# Interface changes in an antibody Fv against a bacterial zinc-finger protein

The target was a bacterial transcription factor zinc-finger domain-containing protein.

Target sequence: MPLDYYEDDDDKGSAGRGGRKDFDCPECSANNPLDDALADGQEVLCNYCGCSFLVKATDDGRFKFREI

Starting Fv, numbered sequentially along its heavy (H:) and light (L:) chains: VH: QVQLPESGPRLVKPSETLSLTCSVSGESINKKGRIWTWIRQHPGKGLEWIGNIYPSGRALYSPSLKTRLTISIDTSKNQFYLRLNSATAADTAVYYCARLLVESLPGEGSALYLDVWGQGTTVTVSS VL: DIVMTQSPLSLPVTPGEPASISCRSSQSLLDIFGNTNLDWYLQKPGQSPQLLIYLVSKRFSGVPDRFSGSGSGTYFTLKISRVEAEDVGVYYCMQPGFLPITFGQGTKVEIK

Backbone model:
Amino acid sequence: MPLDYYEDDDDKGSAGRGGRKDFDCPECSANNPLDDALADGQEVLCNYCGCSFLVKATDDGRFKFREI
Amino acid sequence: QVQLPESGPRLVKPSETLSLTCSVSGESINKKGRIWTWIRQHPGKGLEWIGNIYPSGRALYSPSLKTRLTISIDTSKNQFYLRLNSATAADTAVYYCARLLVESLPGEGSALYLDVWGQGTTVTVSS
Amino acid sequence: DIVMTQSPLSLPVTPGEPASISCRSSQSLLDIFGNTNLDWYLQKPGQSPQLLIYLVSKRFSGVPDRFSGSGSGTYFTLKISRVEAEDVGVYYCMQPGFLPITFGQGTKVEIK
């Protein structure tokens, strides 16, 4: 059963009005810059550990990650 | 203050399994940004990466050892483990556990480095 | 696999003089984010390795400023501006940014 990883304490995704253009890998914590802002339904890859995640926007403007 | 003592049998017979424990003291093994690592050094030779394990239990292995290698973690004991099956004399080495620290550089990627090492334990594979 | 090749493999030094060690990678270590993860480690006689430099040129906490790192792409250098007796041992470069993680073969620095 895949685990959902929530952004829990950090509104640092305050990449301003253009959206957040990075994520910290839920598995290894490595920062991964993105070309486009993080969005609901996006699939992202951690370039350091090779894990992939499905991104889901939450109602409070944060994101959760589900390993795929 | 973080320390990583290695332990396990120092003599292993050929064809048997080489088994080592790394005990993590001074911090929780599941603290974020830590990748737990096994490295070995053959007599008179350089360093060779064996594999990594994450607090989740996900492991990554050196391709040259992958078919014989299992790395595991027990967060309740604050320990991680190395198992190398079908040992041969070529596996004789000093084995180190180490912490690979992941430093997030927000918006700019990451730095990775082995900032804490165990003291090393010599394992000899011999009849 | 990225092969890391160090030169020289043996480096006799006189205390007080500079020393330089090179590390060449078989592929560029520049990642898609613009970072280069290239580390240097020292293993003193009878000891475990210890971190000196990460991200090519950043000194780890407590490392004397006589140690400096530089380079880009496939060619990197560790310099010791004035060698001290305590600097003897085997120096390794390592790249942790691409799997599998790989080390150079080591450069033994010793007093001549």
């Amino acid at each position: 059963m895949p685990l959902d990883y929530y952004e829990d304490d950090d509104d640092k995704g305050s990449a301003g009005r253009g959206g957040r253009k990075d994520f910290d890998c839920p598995e290894c914590s490595a920062n991964n810059p993105l070309d486009d802002a993080l969005a609901d339904g996006q699939e992202v890859l951690c370039n350091y550990c090779g894990c992939s995640f499905l991104v889901k926007a939450t109602d409070d403007g944060r994101f959760k990650f589900r390993e795929i | 203050q973080v320390q990583l003592p290695e332990s396990g049998p120092r003599l292993v017979k050929p064809s048997e399994t080489l088994s080592l424990t790394c005990s993590v003291s001074g911090e929780s093994i599941n603290k974020k940004g830590r990748i737990w690592t096994w490295i070995r050094q053959h007599p008179g030779k350089g360093l060779e990466w064996i594999g990594n394990i994450y607090p989740s239990g996900r492991a990554l292995y050196s391709p040259s050892l992958k078919t014989r290698l299992t790395i595991s973690i027990d967060t309740s004991k604050n320990q991680f483990y190395l198992r190398l099956n079908s040992a041969t004399a070529a596996d004789t080495a000093v084995y180190y556990c180490a912490r690979l620290l992941v430093e997030s550089l927000p918006g700019e990627g990451s730095a990775l480095y082995l900032d804490v090492w165990g003291q090393g334990t010599t394992v000899t594979v011999s009849s | 696999d990225i092969v890391m090749t160090q030169s020289p493999l043996s480096l006799p030094v006189t205390p007080g003089e500079p020393a330089s060690i090179s590390c060449r990678s078989s592929q560029s270590l520049l990642d898609i984010f613009g970072n280069t993860n290239l580390d240097w480690y020292l293993q003193k006689p009878g000891q475990s390795p210890q971190l000196l430099i990460y991200l090519v040129s950043k000194r780890f906490s407590g490392v004397p400023d006589r140690f400096s790192g530089s380079g880009s792409g496939t060619y990197f250098t560790l310099k010791i501006s004035r060698v001290e007796a305590e600097d003897v041992g085997v120096y390794y470069c390592m790249q942790p940014g691409f799997l599998p993680i790989t080390f150079g073969q080591g450069t033994k620095v010793e007093i001549k």

All structures and binding effects were computed, not measured, and would need to be confirmed by experiment.

## Step 1: H:p.Gly109Ala

Alanine replaced H:Gly109 in CDR-H3, whose backbone hydrogen-bonded to target Asn31. The variant was predicted to bind more weakly than the starting design, which remained the current lead. It could not be placed reliably on the target. Even a methyl group may have crowded the interface, or the loop may have needed the backbone flexibility of glycine.

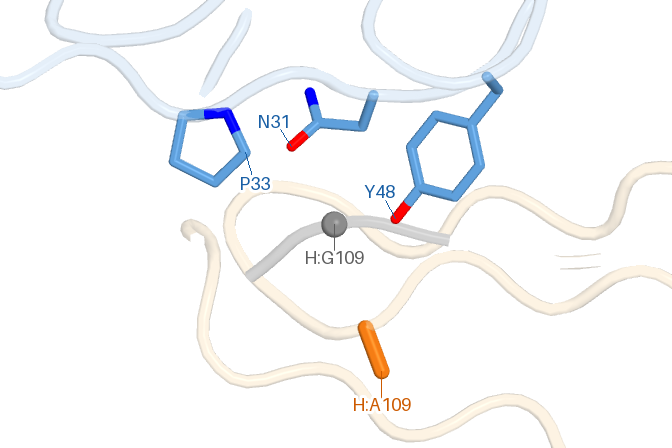
H:p.Gly109Ala is shown with the old side chain in gray, the new one in orange, and target Asn31, Pro33 and Tyr48 in blue. Only one of the repeated predictions is pictured each time, with dashes for its possible hydrogen bonds; the text follows the consensus of the predictions, so the two can differ.

## Step 2: H:p.Glu108Ser

The neighboring H:Glu108, also bonded through its backbone to target Asn31, was changed to serine. Predicted binding was essentially unchanged, and the change was not kept. Serine made the same backbone hydrogen bond, suggesting that the length and negative charge of glutamate contributed little.

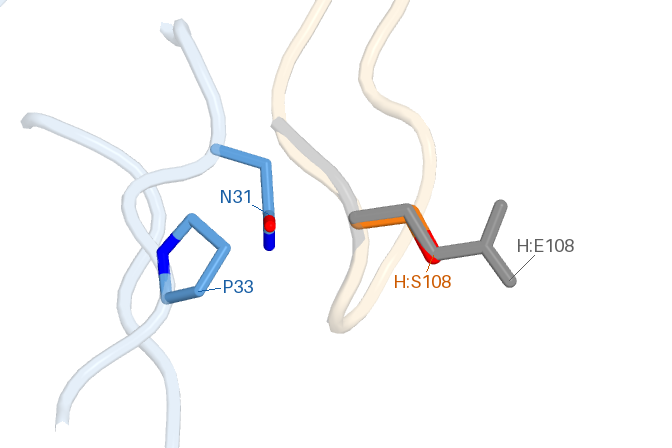
H:p.Glu108Ser is shown with target Asn31 and Pro33.

## Step 3: L:p.Ile32Leu

In CDR-L1, L:Ile32 rested against target Asn47 and was exchanged for its isomer, leucine. The change was computed to be about neutral, so the current lead stood. Leucine only grazed Asn47, which suggested that close packing at this spot was not essential.

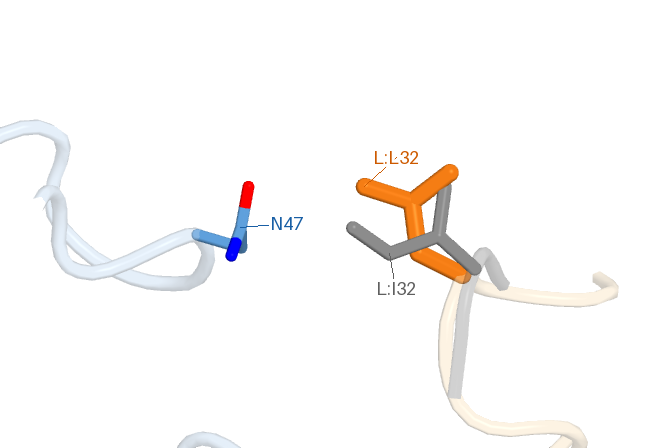
L:p.Ile32Leu is shown beside target Asn47.

## Step 4: H:p.Ser110Gln

Glutamine replaced H:Ser110 in CDR-H3. The serine lay against target Ala30 and Tyr48, and it hydrogen-bonded to the backbone of target Asn31 through its hydroxyl and to Tyr48 through its own backbone. The result was a poorer predicted binder, and serine was retained. The variant's position on the target was uncertain, but glutamine was probably too long for a site where a short hydroxyl side chain already reached the target backbone.

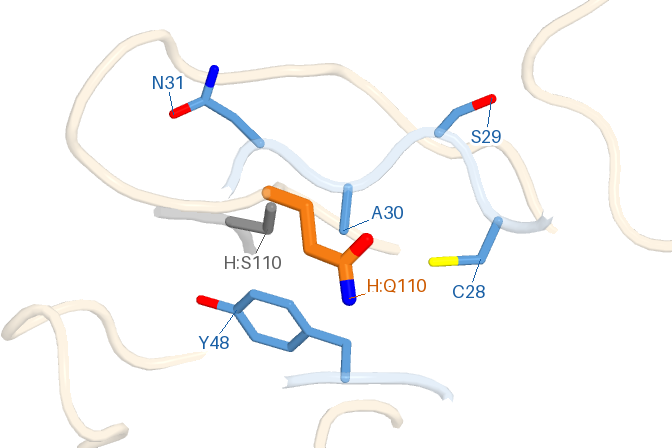
H:p.Ser110Gln is shown with target Cys28, Ser29, Ala30, Asn31 and Tyr48.

## Step 5: H:p.Gly109Leu

This step put leucine in place of H:Gly109, a backbone partner of target Asn31. The change was computed to be unfavorable and was dropped. No dependable binding geometry emerged. As with alanine, a lack of room or of loop flexibility may have outweighed any benefit from added hydrophobic surface.

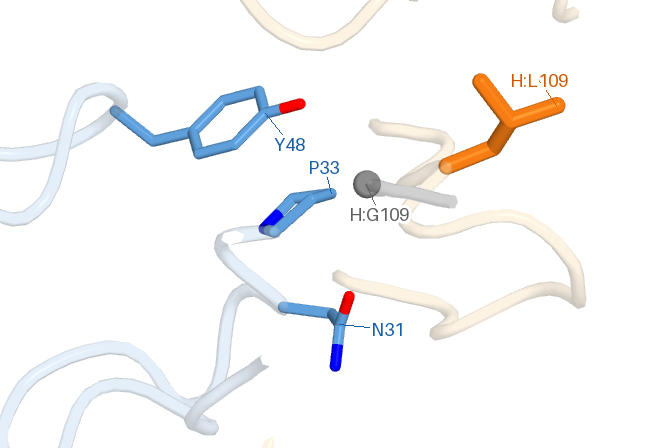
H:p.Gly109Leu is overlaid on the earlier design's pose, with target Asn31, Pro33 and Tyr48.

## Step 6: H:p.Gly109His

Histidine introduced a polar ring at H:Gly109, beside the same backbone bond to target Asn31. This variant was predicted to bind more weakly than the current lead and was set aside. Its contacts could not be assigned with confidence. Small, hydrophobic and polar replacements had now all fared worse, pointing to a need for glycine itself.

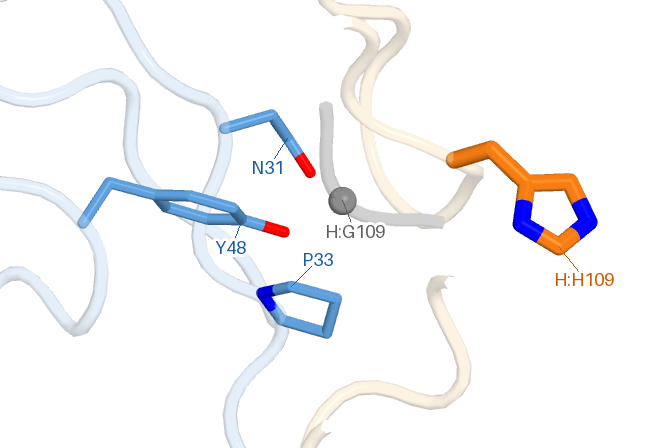
H:p.Gly109His is overlaid on the earlier design's pose, with target Asn31, Pro33 and Tyr48.

## Step 7: H:p.Tyr54Gly/L:p.Leu99Val

H:Tyr54 in CDR-H2, which lay against target Glu27, Cys28 and Cys49, became glycine. L:Leu99 in CDR-L3, in marginal contact with target Tyr48, became valine. The pair gave a poorer predicted binder and was not carried forward. The complex could not be modelled reliably. Loss of the broad aromatic surface of H:Tyr54 was a plausible cause, although neither change was tested alone.

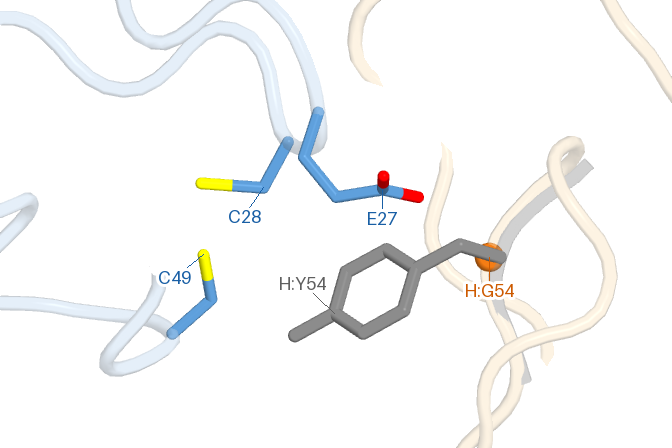
H:p.Tyr54Gly is overlaid on the earlier design's pose, with target Glu27, Cys28 and Cys49.

## Step 8: H:p.Gly107Leu

Leucine replaced H:Gly107 in CDR-H3, whose backbone hydrogen-bonded to target Asp22 and Asn31. The variant was predicted to bind more tightly and became the current lead. Leucine preserved those bonds and settled against target Lys21 and Asp22. The gain probably came from this added packing, since even charged residues have carbon segments that a nonpolar side chain can cover. Unlike H:Gly109, this glycine apparently had usable space beside it.

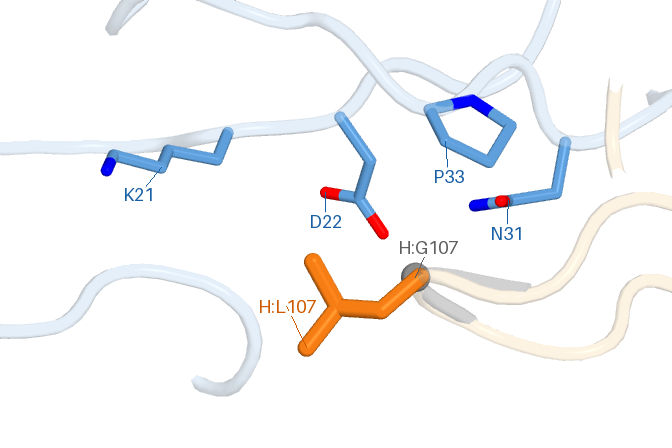
H:p.Gly107Leu is shown with target Lys21, Asp22, Asn31 and Pro33.

## Step 9: L:p.Asn35Leu

L:Asn35 in CDR-L1, which only brushed target Tyr48, was changed to leucine, a nonpolar residue of similar size. This yielded a better predicted binder, and the current lead now carried both new leucines. Contact with Tyr48 remained marginal, while a salt bridge between H:Lys32 and target Asp8 was lost elsewhere. The contacts did not explain the improvement.

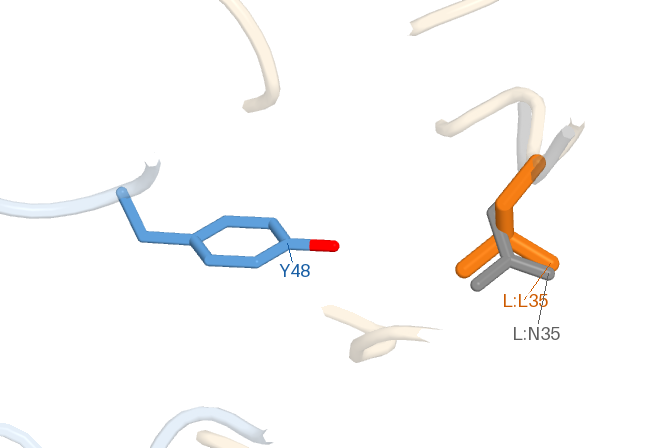
L:p.Asn35Leu is shown beside target Tyr48.

## Step 10: H:p.Pro106Arg

Arginine replaced H:Pro106, a CDR-H3 residue in light contact with target Asp22 and Asn31. The change was computed to be unfavorable, and proline stayed. Arginine formed salt bridges with target Asp11 and Asp22 but also approached the positive charge of target Arg20. Elsewhere, H:Val102 gained packing against target Ser29, and H:Ser110 lost its packing against target Tyr48. Charge repulsion, or a shift in the loop once the rigid proline was gone, may have cost more than the salt bridges supplied.

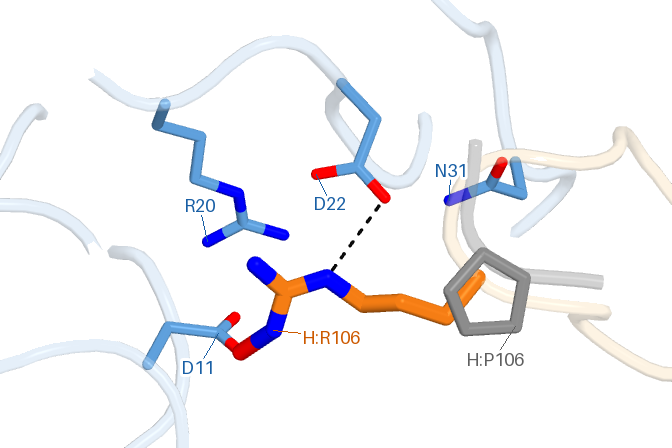
H:p.Pro106Arg is shown with target Asp11, Arg20, Asp22 and Asn31.

## Step 11: H:p.Ser56Gly/H:p.Leu107His

H:Ser56 in CDR-H2, hydrogen-bonded to target Glu27, became glycine. Histidine replaced H:Leu107, which covered target Lys21 and Asp22 and made backbone bonds to target Asp22 and Asn31. The variant was predicted to bind much more weakly than the current lead and was discarded.

Glycine scarcely reached Glu27. Histidine kept the backbone bonds and the Asp22 packing and added a hydrogen bond to Asp22, but it no longer lay against Lys21. L:Ile32 also lost its packing against target Asn47. The missing serine hydroxyl and Lys21 contact could both have mattered, and their effects could not be separated.

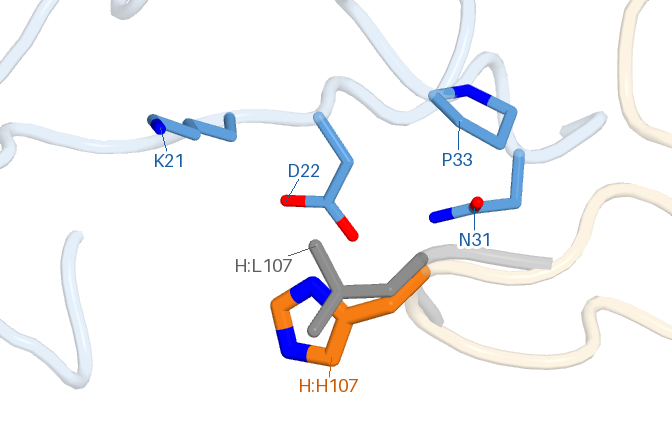
H:p.Leu107His is shown with target Lys21, Asp22, Asn31 and Pro33.

## Step 12: H:p.Lys32Gln

H:Lys32 in CDR-H1, which made only glancing contact with target Asp8 and Ser29 in the current lead, was changed to glutamine. A much poorer predicted binder resulted, so lysine was kept. Glutamine still grazed Ser29 but no longer reached Asp8. So small a difference in contacts did not account for the large effect. One possibility was that the positive charge had attracted the target's acidic N-terminal stretch from a distance.

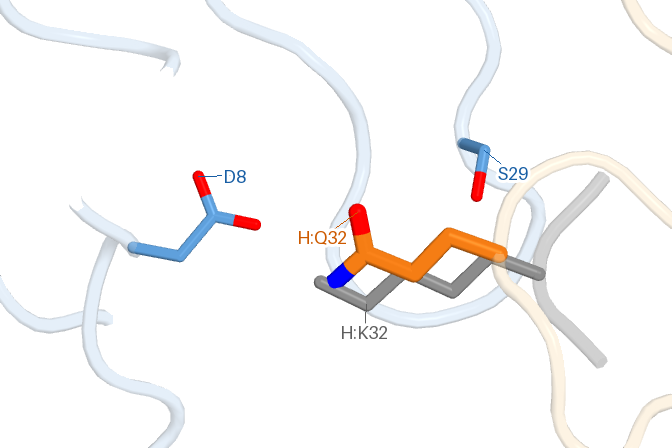
H:p.Lys32Gln is shown with target Asp8 and Ser29.

## Step 13: H:p.Arg58Lys/H:p.Pro106Thr

Lysine replaced H:Arg58 in CDR-H2, which in the current lead lay against target Cys51 and formed a salt bridge with target Glu67. Threonine replaced H:Pro106, at the fringe of target Asp22 and Asn31. Together the changes were computed to be unfavorable, and neither was kept.

Lysine held the Cys51 contact but lost the salt bridge, while threonine only skimmed target Lys12, Asp22 and Asn31. The shorter reach of lysine may have been responsible, as may the loss of proline, which had also been unfavorable in step 10.

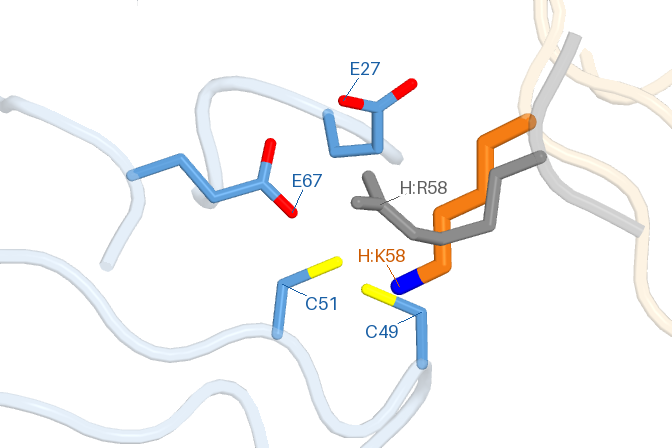
H:p.Arg58Lys is shown with target Glu27, Cys49, Cys51 and Glu67.

## Step 14: H:p.Leu107Val

H:Leu107, whose side chain lay across target Lys21 and Asp22, was shortened to valine. The variant was predicted to bind more weakly, leaving the current lead in place. Valine retained the Asp22 packing and the backbone bonds to target Asp22 and Asn31 but lost the packing against Lys21. Histidine had lost the same contact, supporting the inference that leucine helped by reaching this lysine.

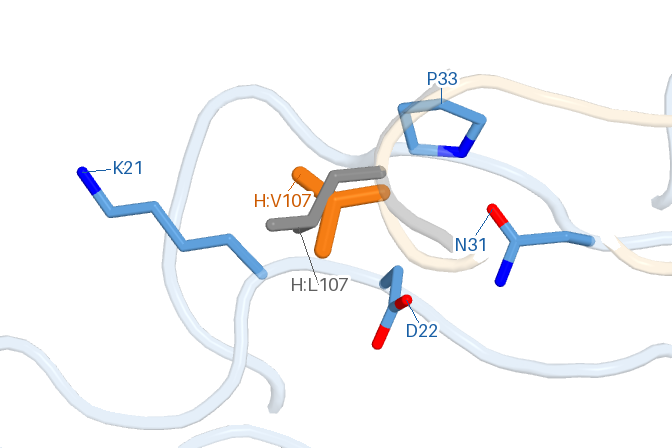
H:p.Leu107Val is shown with target Lys21, Asp22, Asn31 and Pro33.

## Step 15: L:p.Phe33Pro/L:p.Leu99Tyr

Proline replaced L:Phe33 in CDR-L1, which rested on target Asn32, Pro33, Asn47 and Tyr48. Tyrosine replaced L:Leu99, at the edge of target Tyr48. The combination was a better predicted binder and became the current lead.

L:Pro33 kept the packing against target Pro33, Asn47 and Tyr48, though not Asn32, and L:Tyr99 had little contact with Tyr48. Elsewhere, L:Asp31 gained packing against Tyr48, and H:Glu108 recovered the backbone bond to target Asn31 seen in the starting design. Proline may have held CDR-L1 in a better-fitting shape, but the benefit could not be assigned to either change alone.

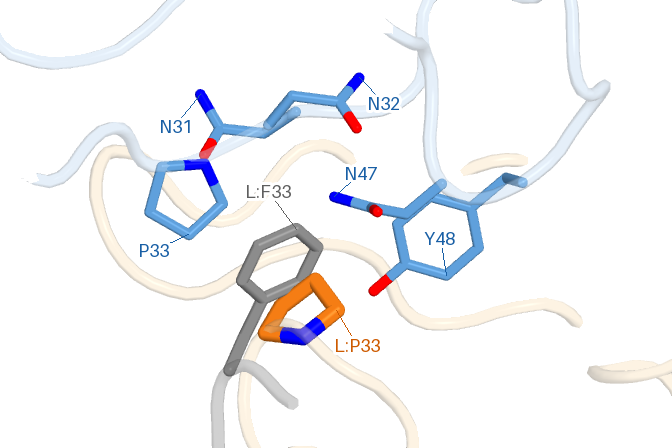
L:p.Phe33Pro is shown with target Asn31, Asn32, Pro33, Asn47 and Tyr48.

## Combined changes: H:p.Gly107Leu/L:p.Asn35Leu/L:p.Phe33Pro/L:p.Leu99Tyr

The best design overall carried the changes from steps 8, 9 and 15. It was predicted to bind much more tightly than the starting Fv, and its interface was modelled with moderate confidence.

Final Fv: VH: QVQLPESGPRLVKPSETLSLTCSVSGESINKKGRIWTWIRQHPGKGLEWIGNIYPSGRALYSPSLKTRLTISIDTSKNQFYLRLNSATAADTAVYYCARLLVESLPLEGSALYLDVWGQGTTVTVSS VL: DIVMTQSPLSLPVTPGEPASISCRSSQSLLDIPGLTNLDWYLQKPGQSPQLLIYLVSKRFSGVPDRFSGSGSGTYFTLKISRVEAEDVGVYYCMQPGFYPITFGQGTKVEIK

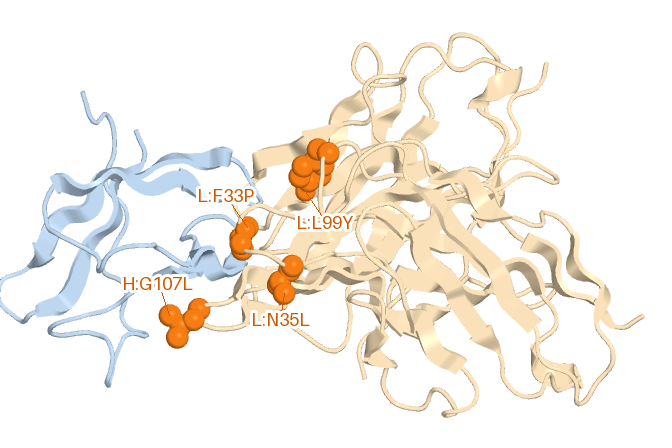
The whole final complex is shown with the target in pale blue, the binder in pale orange and the side chains that differ from the start as orange spheres.

The predictions favored a CDR-H3 that hydrogen-bonded through its backbone to target Asp22 and Asn31. This loop did best with a rigid proline at H:106, a leucine long enough to reach target Lys21 at H:107, glycine at H:109 and a small serine at H:110, whereas H:108 accepted glutamate or serine. H:Val102, H:Ser104 and H:Leu112 contacted target Ala30, Asp24 and Tyr48, respectively, but were never varied.

Around that loop, the predictions favored a positive lysine at H:32. Paired changes gave less direct support for an aromatic ring at H:54 and a hydroxyl at H:56, both facing target Glu27, and for arginine at H:58 beside target Cys51. Near target Asn47 and Tyr48, the preferred light chain kept the hydrogen-bonding L:Asp31 and a branched hydrophobic residue at L:32, and it added leucine at L:35 and the pair L:Pro33 and L:Tyr99.

The predictions argued against enlarging H:Gly109 or H:Ser110, shortening H:Leu107, neutralizing H:Lys32, or giving up H:Pro106, even in exchange for new salt bridges.